# Shaping a minibinder for an HTH Mu-type domain-containing protein

The target is a bacterial HTH Mu-type domain-containing protein.

Target sequence: MPDIPCTHVTVTPLVVRPRDMDADRNVNNAVYFEYFHQSRLEHLARLGLWNPRSPQDDNVFALAENTCRYLARSFYGDVLSIWTATHAVGQSSFQLIYRVWRQNDDALIAASHSVQVWLDGSNRPTALPPHVRERLTASLCTDLPNMPSRE

Starting binder sequence: MSRRARLRRRLIEGFSFINSAKRFGPQFLVLGLEMLSKVLASLIEDYKDSPEKMRLINELLADAVILIEKSDPEILDRAIETVNEFFSSR

Structure prediction before any mutation:
């Protein structure tokens, strides 16, 4: 597992639960999107863009794209470190990237990205509010490692 | 990966796990404290004769105590900045 390349990479811990497993006794492929949802919210909370204890009316976005590349299997009891970073900031959208690491052996389990689009009151794409743009831009980290790297 | 890079990563992981423990479960407190204690003990042994490095280690210890009591993104950010300052010089 490589070093963390930027200050604003958010590390989210998870333990694989029995109910995350498919009949073939590894994590169901669809469950990884639930892991990314959790890590996305942790990242946005760290940036001051999401607060579970406040109304969320002012921070409305839609998930336009969410992908996962499955690189290794994970199993019940695995401890995962999910890295989330702001990859790009567009006019009405921003892109997050994710890497799922198994903590005990540093295996890269999955790689992902998501695209979030800011919406107006009529559910149409609109420019990111200035404070959202500022915080996302300050958190930019344009690449996460796909493999262990050397300094 | 260099030893310094690995130690830096383990500190960041440890603080992140501790910060997450109130929301996600006490097992992350145990894992995070294990990571922090191992790395900080090694750094204390290596740098006990450096007042500047020991000041940064003491700041990290103080932030860890705060994060054990409650999650706080500002304290997490401060701890990560202190980690980066520690490793920015020899």
């Amino acid at each position: 597992m490589p070093d963390i390349p930027c200050t604003h990479v958010t590390v989210t811990p998870l333990v694989v639960r029995p109910r995350d497993m498919d009949a073939d006794r590894n994590v169901n492929n669809a469950v990884y999107f639930e892991y990314f949802h959790q890590s996305r919210l942790e990242h946005l909370a760290r940036l001051g863009l999401w607060n579970p204890r406040s109304p969320q009316d002012d921070n409305v976005f839609a998930l336009a794209e969410n992908t996962c590349r499955y690189l290794a299997r994970s199993f019940y009891g695995d401890v995962l470190s999910i890295w989330t970073a702001t990859h790009a900031v567009g006019q009405s959208s921003f892109q997050l990237i994710y890497r799922v690491w198994r903590q005990n052996d540093d295996a890269l389990i999955a790689a992902s990205h998501s695209v979030q689009v800011w919406l107006d009151g009529s559910n149409r794409p609109t420019a990111l509010p200035p404070h959202v743009r500022e915080r996302l831009t300050a958190s930019l980290c344009t690449d996460l490692p796909n493999m262990p790297s050397r300094e | 990966m260099s030893r310094r890079a690995r130690l830096r990563r383990r500190l960041i992981e440890g603080f992140s796990f501790i910060n997450s423990a109130k929301r996600f479960g006490p097992q992350f407190l145990v894992l995070g404290l294990e990571m922090l204690s191992k790395v900080l003990a090694s750094l204390i042994e290596d740098y006990k004769d450096s007042p500047e490095k020991m000041r940064l280690i003491n700041e990290l210890l103080a932030d860890a105590v705060i994060l054990i009591e409650k999650s706080d993104p500002e304290i997490l950010d401060r701890a990560i900045e202190t980690v980066n300052e520690f490793f920015s010089s020899r």

All structures and binding outcomes described here come from a prediction model, not from measurements.

## The central patch and its flanks

The binder's Phe24 rests against the target's Pro13, Gln38 and Glu42. If Phe24His were made, would binding suffer?

Yes, predicted binding suffers, so Phe24 stays. Histidine keeps those neighbours and hydrogen-bonds to Gln38 and Glu42, while the binder's Glu13 loses its hydrogen bond to the target's Ser81. The new bonds may not repay the cost of pulling polar groups away from water.

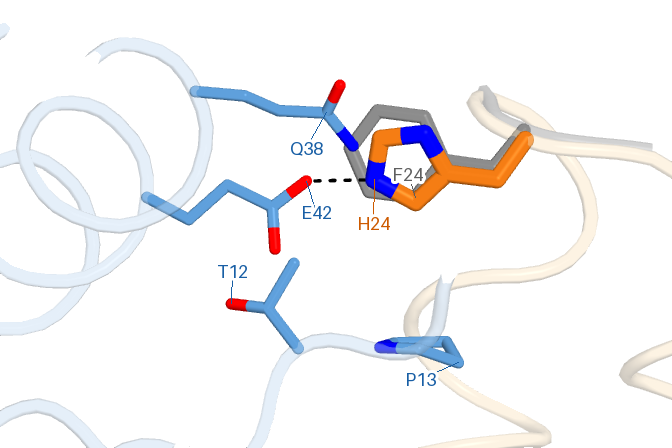
Phe24His, with the old side chain in gray, the new one in orange, and the target's Thr12, Pro13, Gln38 and Glu42 in blue. Each close-up shows one of several predicted models, with close polar atoms joined by dashes; some don't hold up in repeat predictions, and the text doesn't count them.

The binder's Phe28 lies across Pro13, Leu14 and Val15 on a target strand. What would you expect Phe28Tyr to do to binding, if anything?

The prediction is weaker binding, and the variant is dropped. Tyrosine covers the same residues and adds a hydrogen bond to the Val15 backbone, but this greasy patch seems to prefer a nonpolar ring.

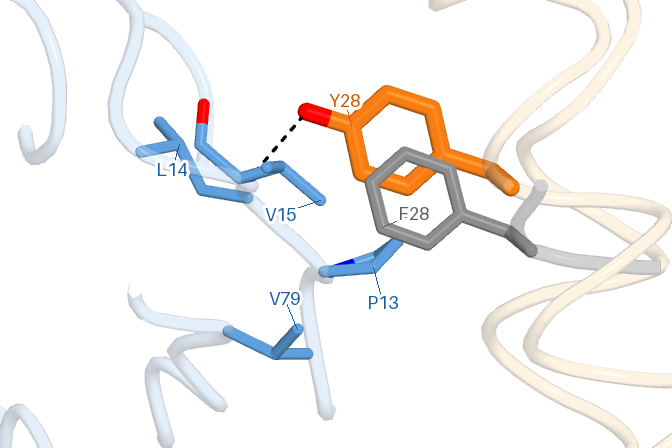
Phe28Tyr beside the target's Pro13, Leu14, Val15 and Val79.

The binder's Ala5 touches the target's Asp3, while Leu56, in the binder's third helix, has no lasting partner on the target. What consequence do Ala5Ser and Leu56Met have together?

Essentially none for predicted binding, and neither is kept. Ser5 still meets Asp3, and Met56 stays off the target. The bond from binder Glu13 to target Ser81 disappears again, suggesting that it matters little.

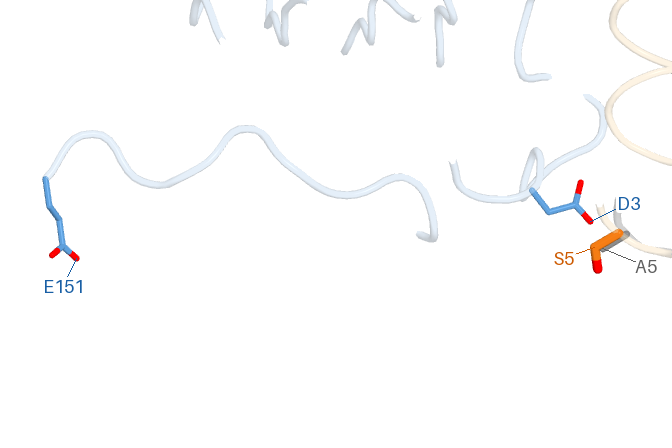
Ala5Ser with the target's Asp3 and Glu151.

The binder's Met35 leans on the target's Gln103. Does Met35Asn make this a weaker binder?

Yes, a far weaker one in the model, so methionine remains. Asparagine loses Gln103, and the binder's Met1 and Phe17 lose the target's Asp3 and Val79, respectively. A long, nonpolar side chain here may help seat the surrounding interface.

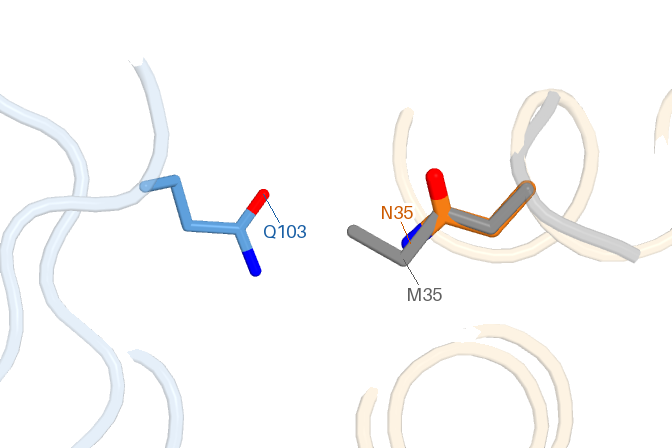
Met35Asn near the target's Gln103.

Back at the binder's Phe24, the ring meets the target's Pro13, Gln38 and Glu42. Would binding suffer with Phe24Lys?

Yes, it is predicted to suffer badly, and lysine is discarded. It keeps Pro13 and forms a salt bridge with Glu42, but gives up Gln38. The binder's Arg23 already pairs with Glu42, so another positive charge beside it may cost more than it returns.

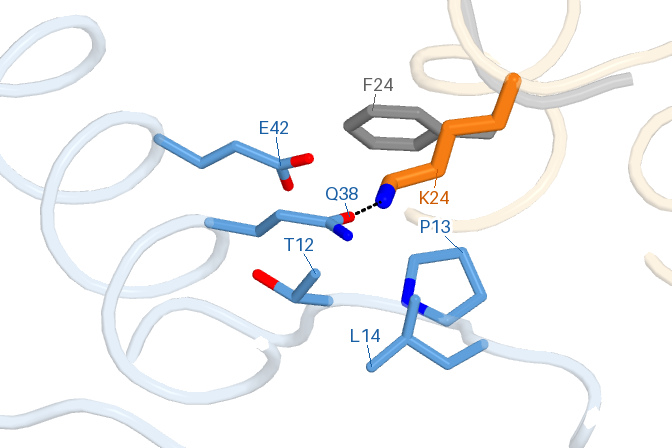
Phe24Lys among the target's Thr12, Pro13, Leu14, Gln38 and Glu42.

## The target's helix and neighbouring strands

Pro73, in the binder's fourth helix, only grazes the target's Ala45 and Arg46. What might Pro73Asp do to the strength of binding?

It is expected to strengthen it, and this variant becomes the best design so far. Aspartate settles against Arg46, and the binder's Arg9 gains a hydrogen bond to the backbone of the target's Pro2. Fuller contact with Arg46 plausibly helps, though no salt bridge appears.

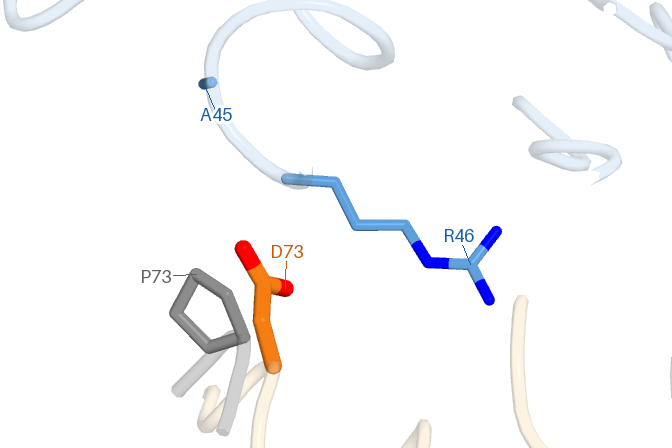
Pro73Asp beside the target's Ala45 and Arg46.

With Asp73 in place, the binder's Phe24 touches the target's Thr12, Pro13, Gln38 and Glu42. What consequence does Phe24Val have?

Computed binding is about unchanged, so Phe24 is retained. Valine reaches only Pro13, and the binder's Phe17 and Ser20 slip off the target's Val79 and Pro13, respectively. The large ring apparently contributes less than its contacts suggest.

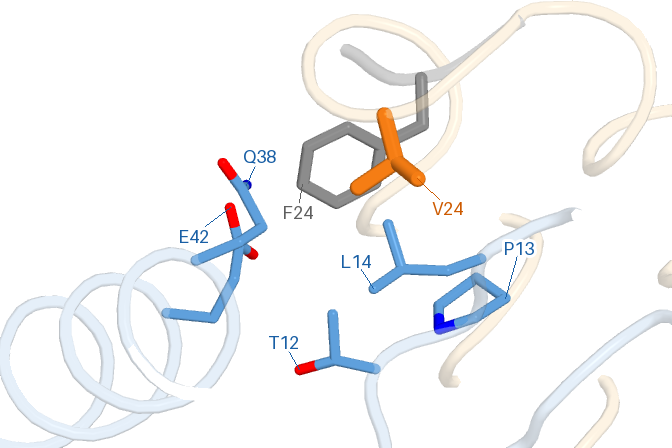
Phe24Val with the target's Thr12, Pro13, Leu14, Gln38 and Glu42.

The binder's Met35 still lies against the target's Gln103. Does Met35Thr weaken binding?

Yes, predicted binding falls sharply, and the variant is set aside. Threonine scarcely reaches Gln103, and a new hydrogen bond from binder Ser20 to target Glu42 does not compensate. As with asparagine, the side chain is probably too short or too polar.

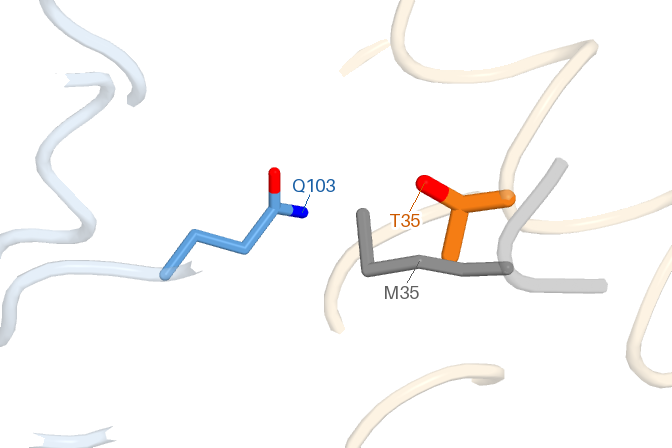
Met35Thr near the target's Gln103.

If Phe24Ser removed the binder's ring from the target's Thr12, Pro13, Gln38 and Glu42, would binding suffer?

No, it holds roughly steady in the model, and the best design so far stands. Serine merely brushes Pro13, Gln38 and Glu42. Histidine and lysine may therefore hurt through what they introduce more than through loss of the ring, although both are tested without Asp73.

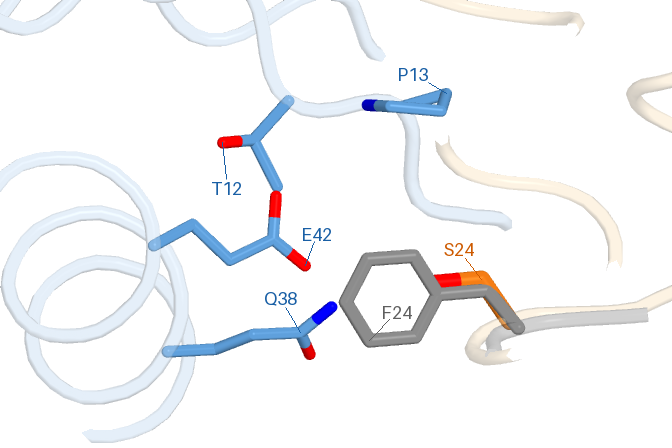
Phe24Ser with the target's Thr12, Pro13, Gln38 and Glu42.

The binder's Asp77 forms a salt bridge with the target's Arg46. What would you expect from Asp77Thr?

Binding is predicted to strengthen, and Thr77 joins Asp73 in the best design so far. Threonine holds Arg46 through a hydrogen bond instead. With Asp73 one helical turn away, a neutral side chain may relieve crowding of negative charges.

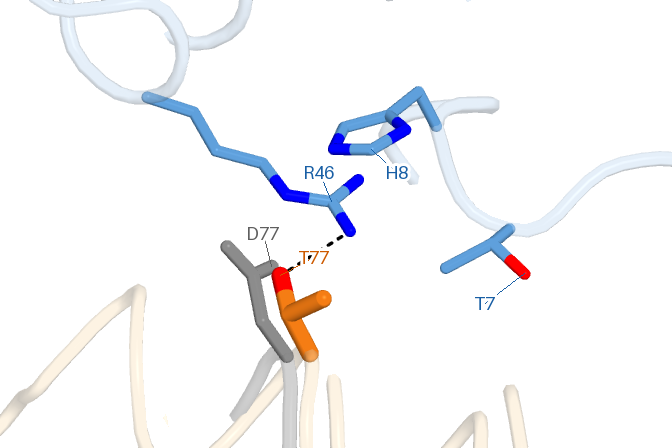
Asp77Thr beside the target's Thr7, His8 and Arg46.

## The target's N-terminal loop and the wider interface

The binder's Arg8 makes a salt bridge with the target's Asp3 and a hydrogen bond to its Ile4 backbone, while binder Phe28 covers target Pro13, Leu14 and Val15. What follows from making Arg8Lys and Phe28Gln together?

Modelled binding becomes much weaker, and neither is carried forward. Lys8 has no stable hold on the target, and Gln28 retains only Pro13. Either loss could explain the drop, and this variant cannot separate them.

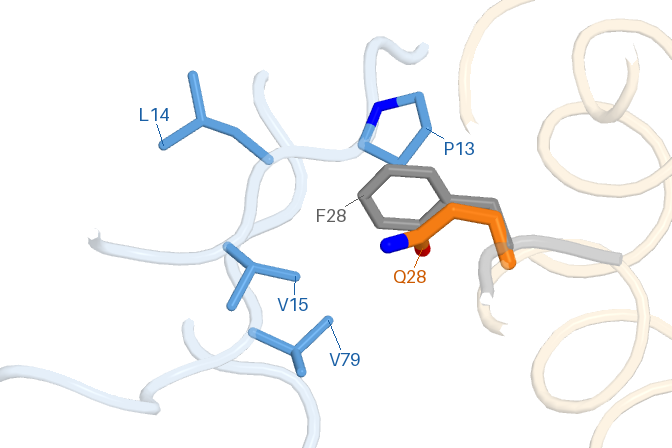
Phe28Gln with the target's Pro13, Leu14, Val15 and Val79.

The binder's Leu76 makes only glancing contact with the target's Arg46. Does Leu76Tyr give a weaker binder?

Yes, a much weaker one by prediction, so leucine stays. Tyrosine does press against Arg46, but contacts shift elsewhere, and the binder's Arg8 and Arg9 lose their hydrogen bonds to the backbone of the target's N-terminal loop. The bulky ring may nudge the binder out of position.

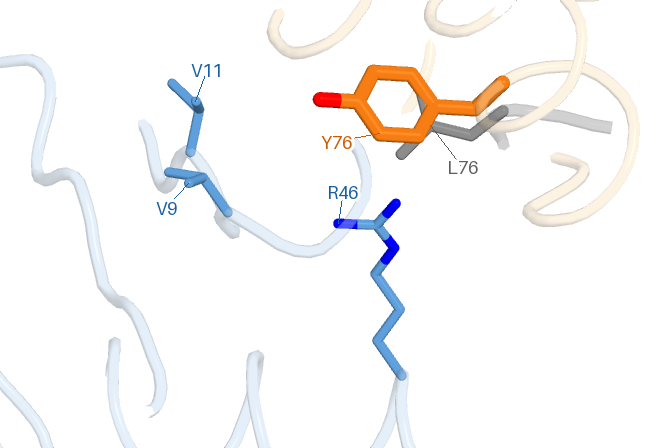
Leu76Tyr near the target's Val9, Val11 and Arg46.

Glu59, in the binder's third helix, makes no regular contact with the target. Would Glu59Arg harm binding?

No, predicted binding stays about level, and glutamate is kept. Arginine does not engage the target either, which probably explains why reversing the charge matters so little.

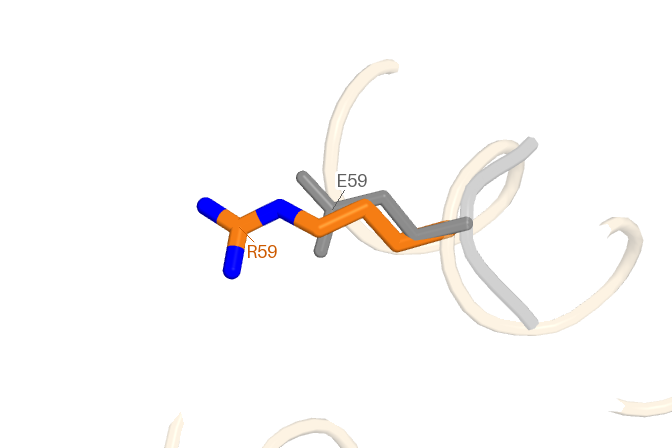
Glu59Arg, with no target residue close enough to draw.

The binder's Arg6 lightly brushes the target's Met1. What would Arg6Glu do to binding, if anything?

Next to nothing, the model suggests, and the replacement is not adopted. Glutamate finds no steady partner, and binder Arg9 loses its bond to the target's Pro2 backbone. Both lost interactions appear dispensable.

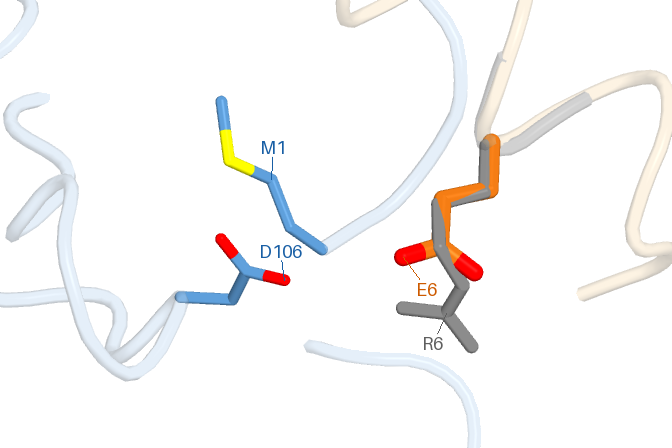
Arg6Glu near the target's Met1 and Asp106.

## The helical face from Gln38 to Arg46

The binder's Phe24 contacts the target's Thr12, Pro13, Gln38 and Glu42, and binder Asp73 sits against target Arg46. What consequence do Phe24Met and Asp73Tyr have together?

Predicted binding becomes stronger, and both are kept. Methionine retains Gln38 and Glu42, while tyrosine lies along the target's Ala45 and Arg46 and hydrogen-bonds to Glu42. Broader coverage of this helix is a plausible reason, but neither replacement can be credited alone.

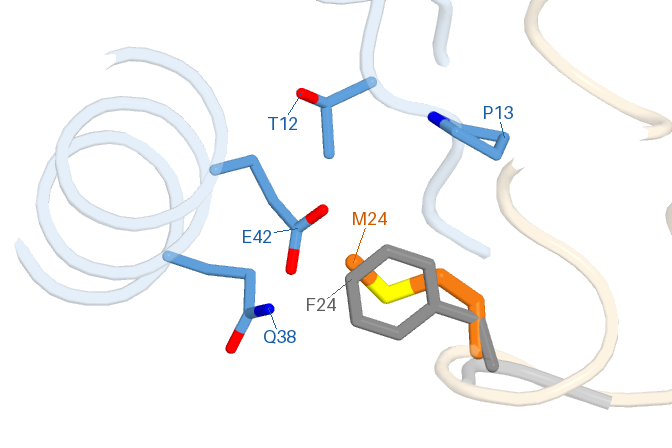
Phe24Met with the target's Thr12, Pro13, Gln38 and Glu42.

## The interface as a whole

The best design overall carries Phe24Met, Pro73Tyr and Asp77Thr relative to the start. Its predicted binding is far better, and its interface is modelled with confidence.

Final binder sequence: MSRRARLRRRLIEGFSFINSAKRMGPQFLVLGLEMLSKVLASLIEDYKDSPEKMRLINELLADAVILIEKSDYEILTRAIETVNEFFSSR

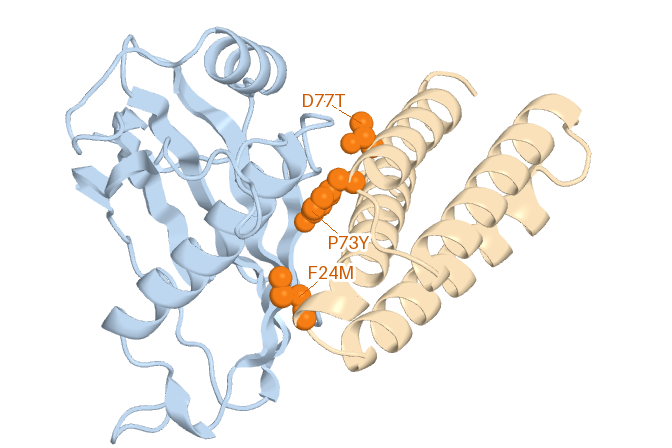
The final complex, with the target in pale blue, the binder in pale orange, and the side chains that differ from the start as orange spheres.

The predictions favor nonpolar cover for the target's strands: binder Phe28 over Pro13, Leu14 and Val15, with binder Phe17 and Leu31 against the target's Val79. They also favor a long, nonpolar side chain at binder position 35, although Met35 no longer steadily touches the target in the final model and may act indirectly. At the target's N-terminal loop, binder Arg8 and Arg9 grip the backbone and pair with target Asp3 and Asp106, respectively.

Every predicted gain involves a replacement facing the target's Arg46, where the favored combination is a small, neutral hydrogen-bonding residue at binder position 77 and tyrosine at 73, accompanied by methionine at 24. Position 24 also tolerates small, neutral side chains. The predictions argue against histidine or lysine there, added polarity at 28, short polar residues at 35 and tyrosine at 76, even when these bring a new hydrogen bond, salt bridge or closer contact.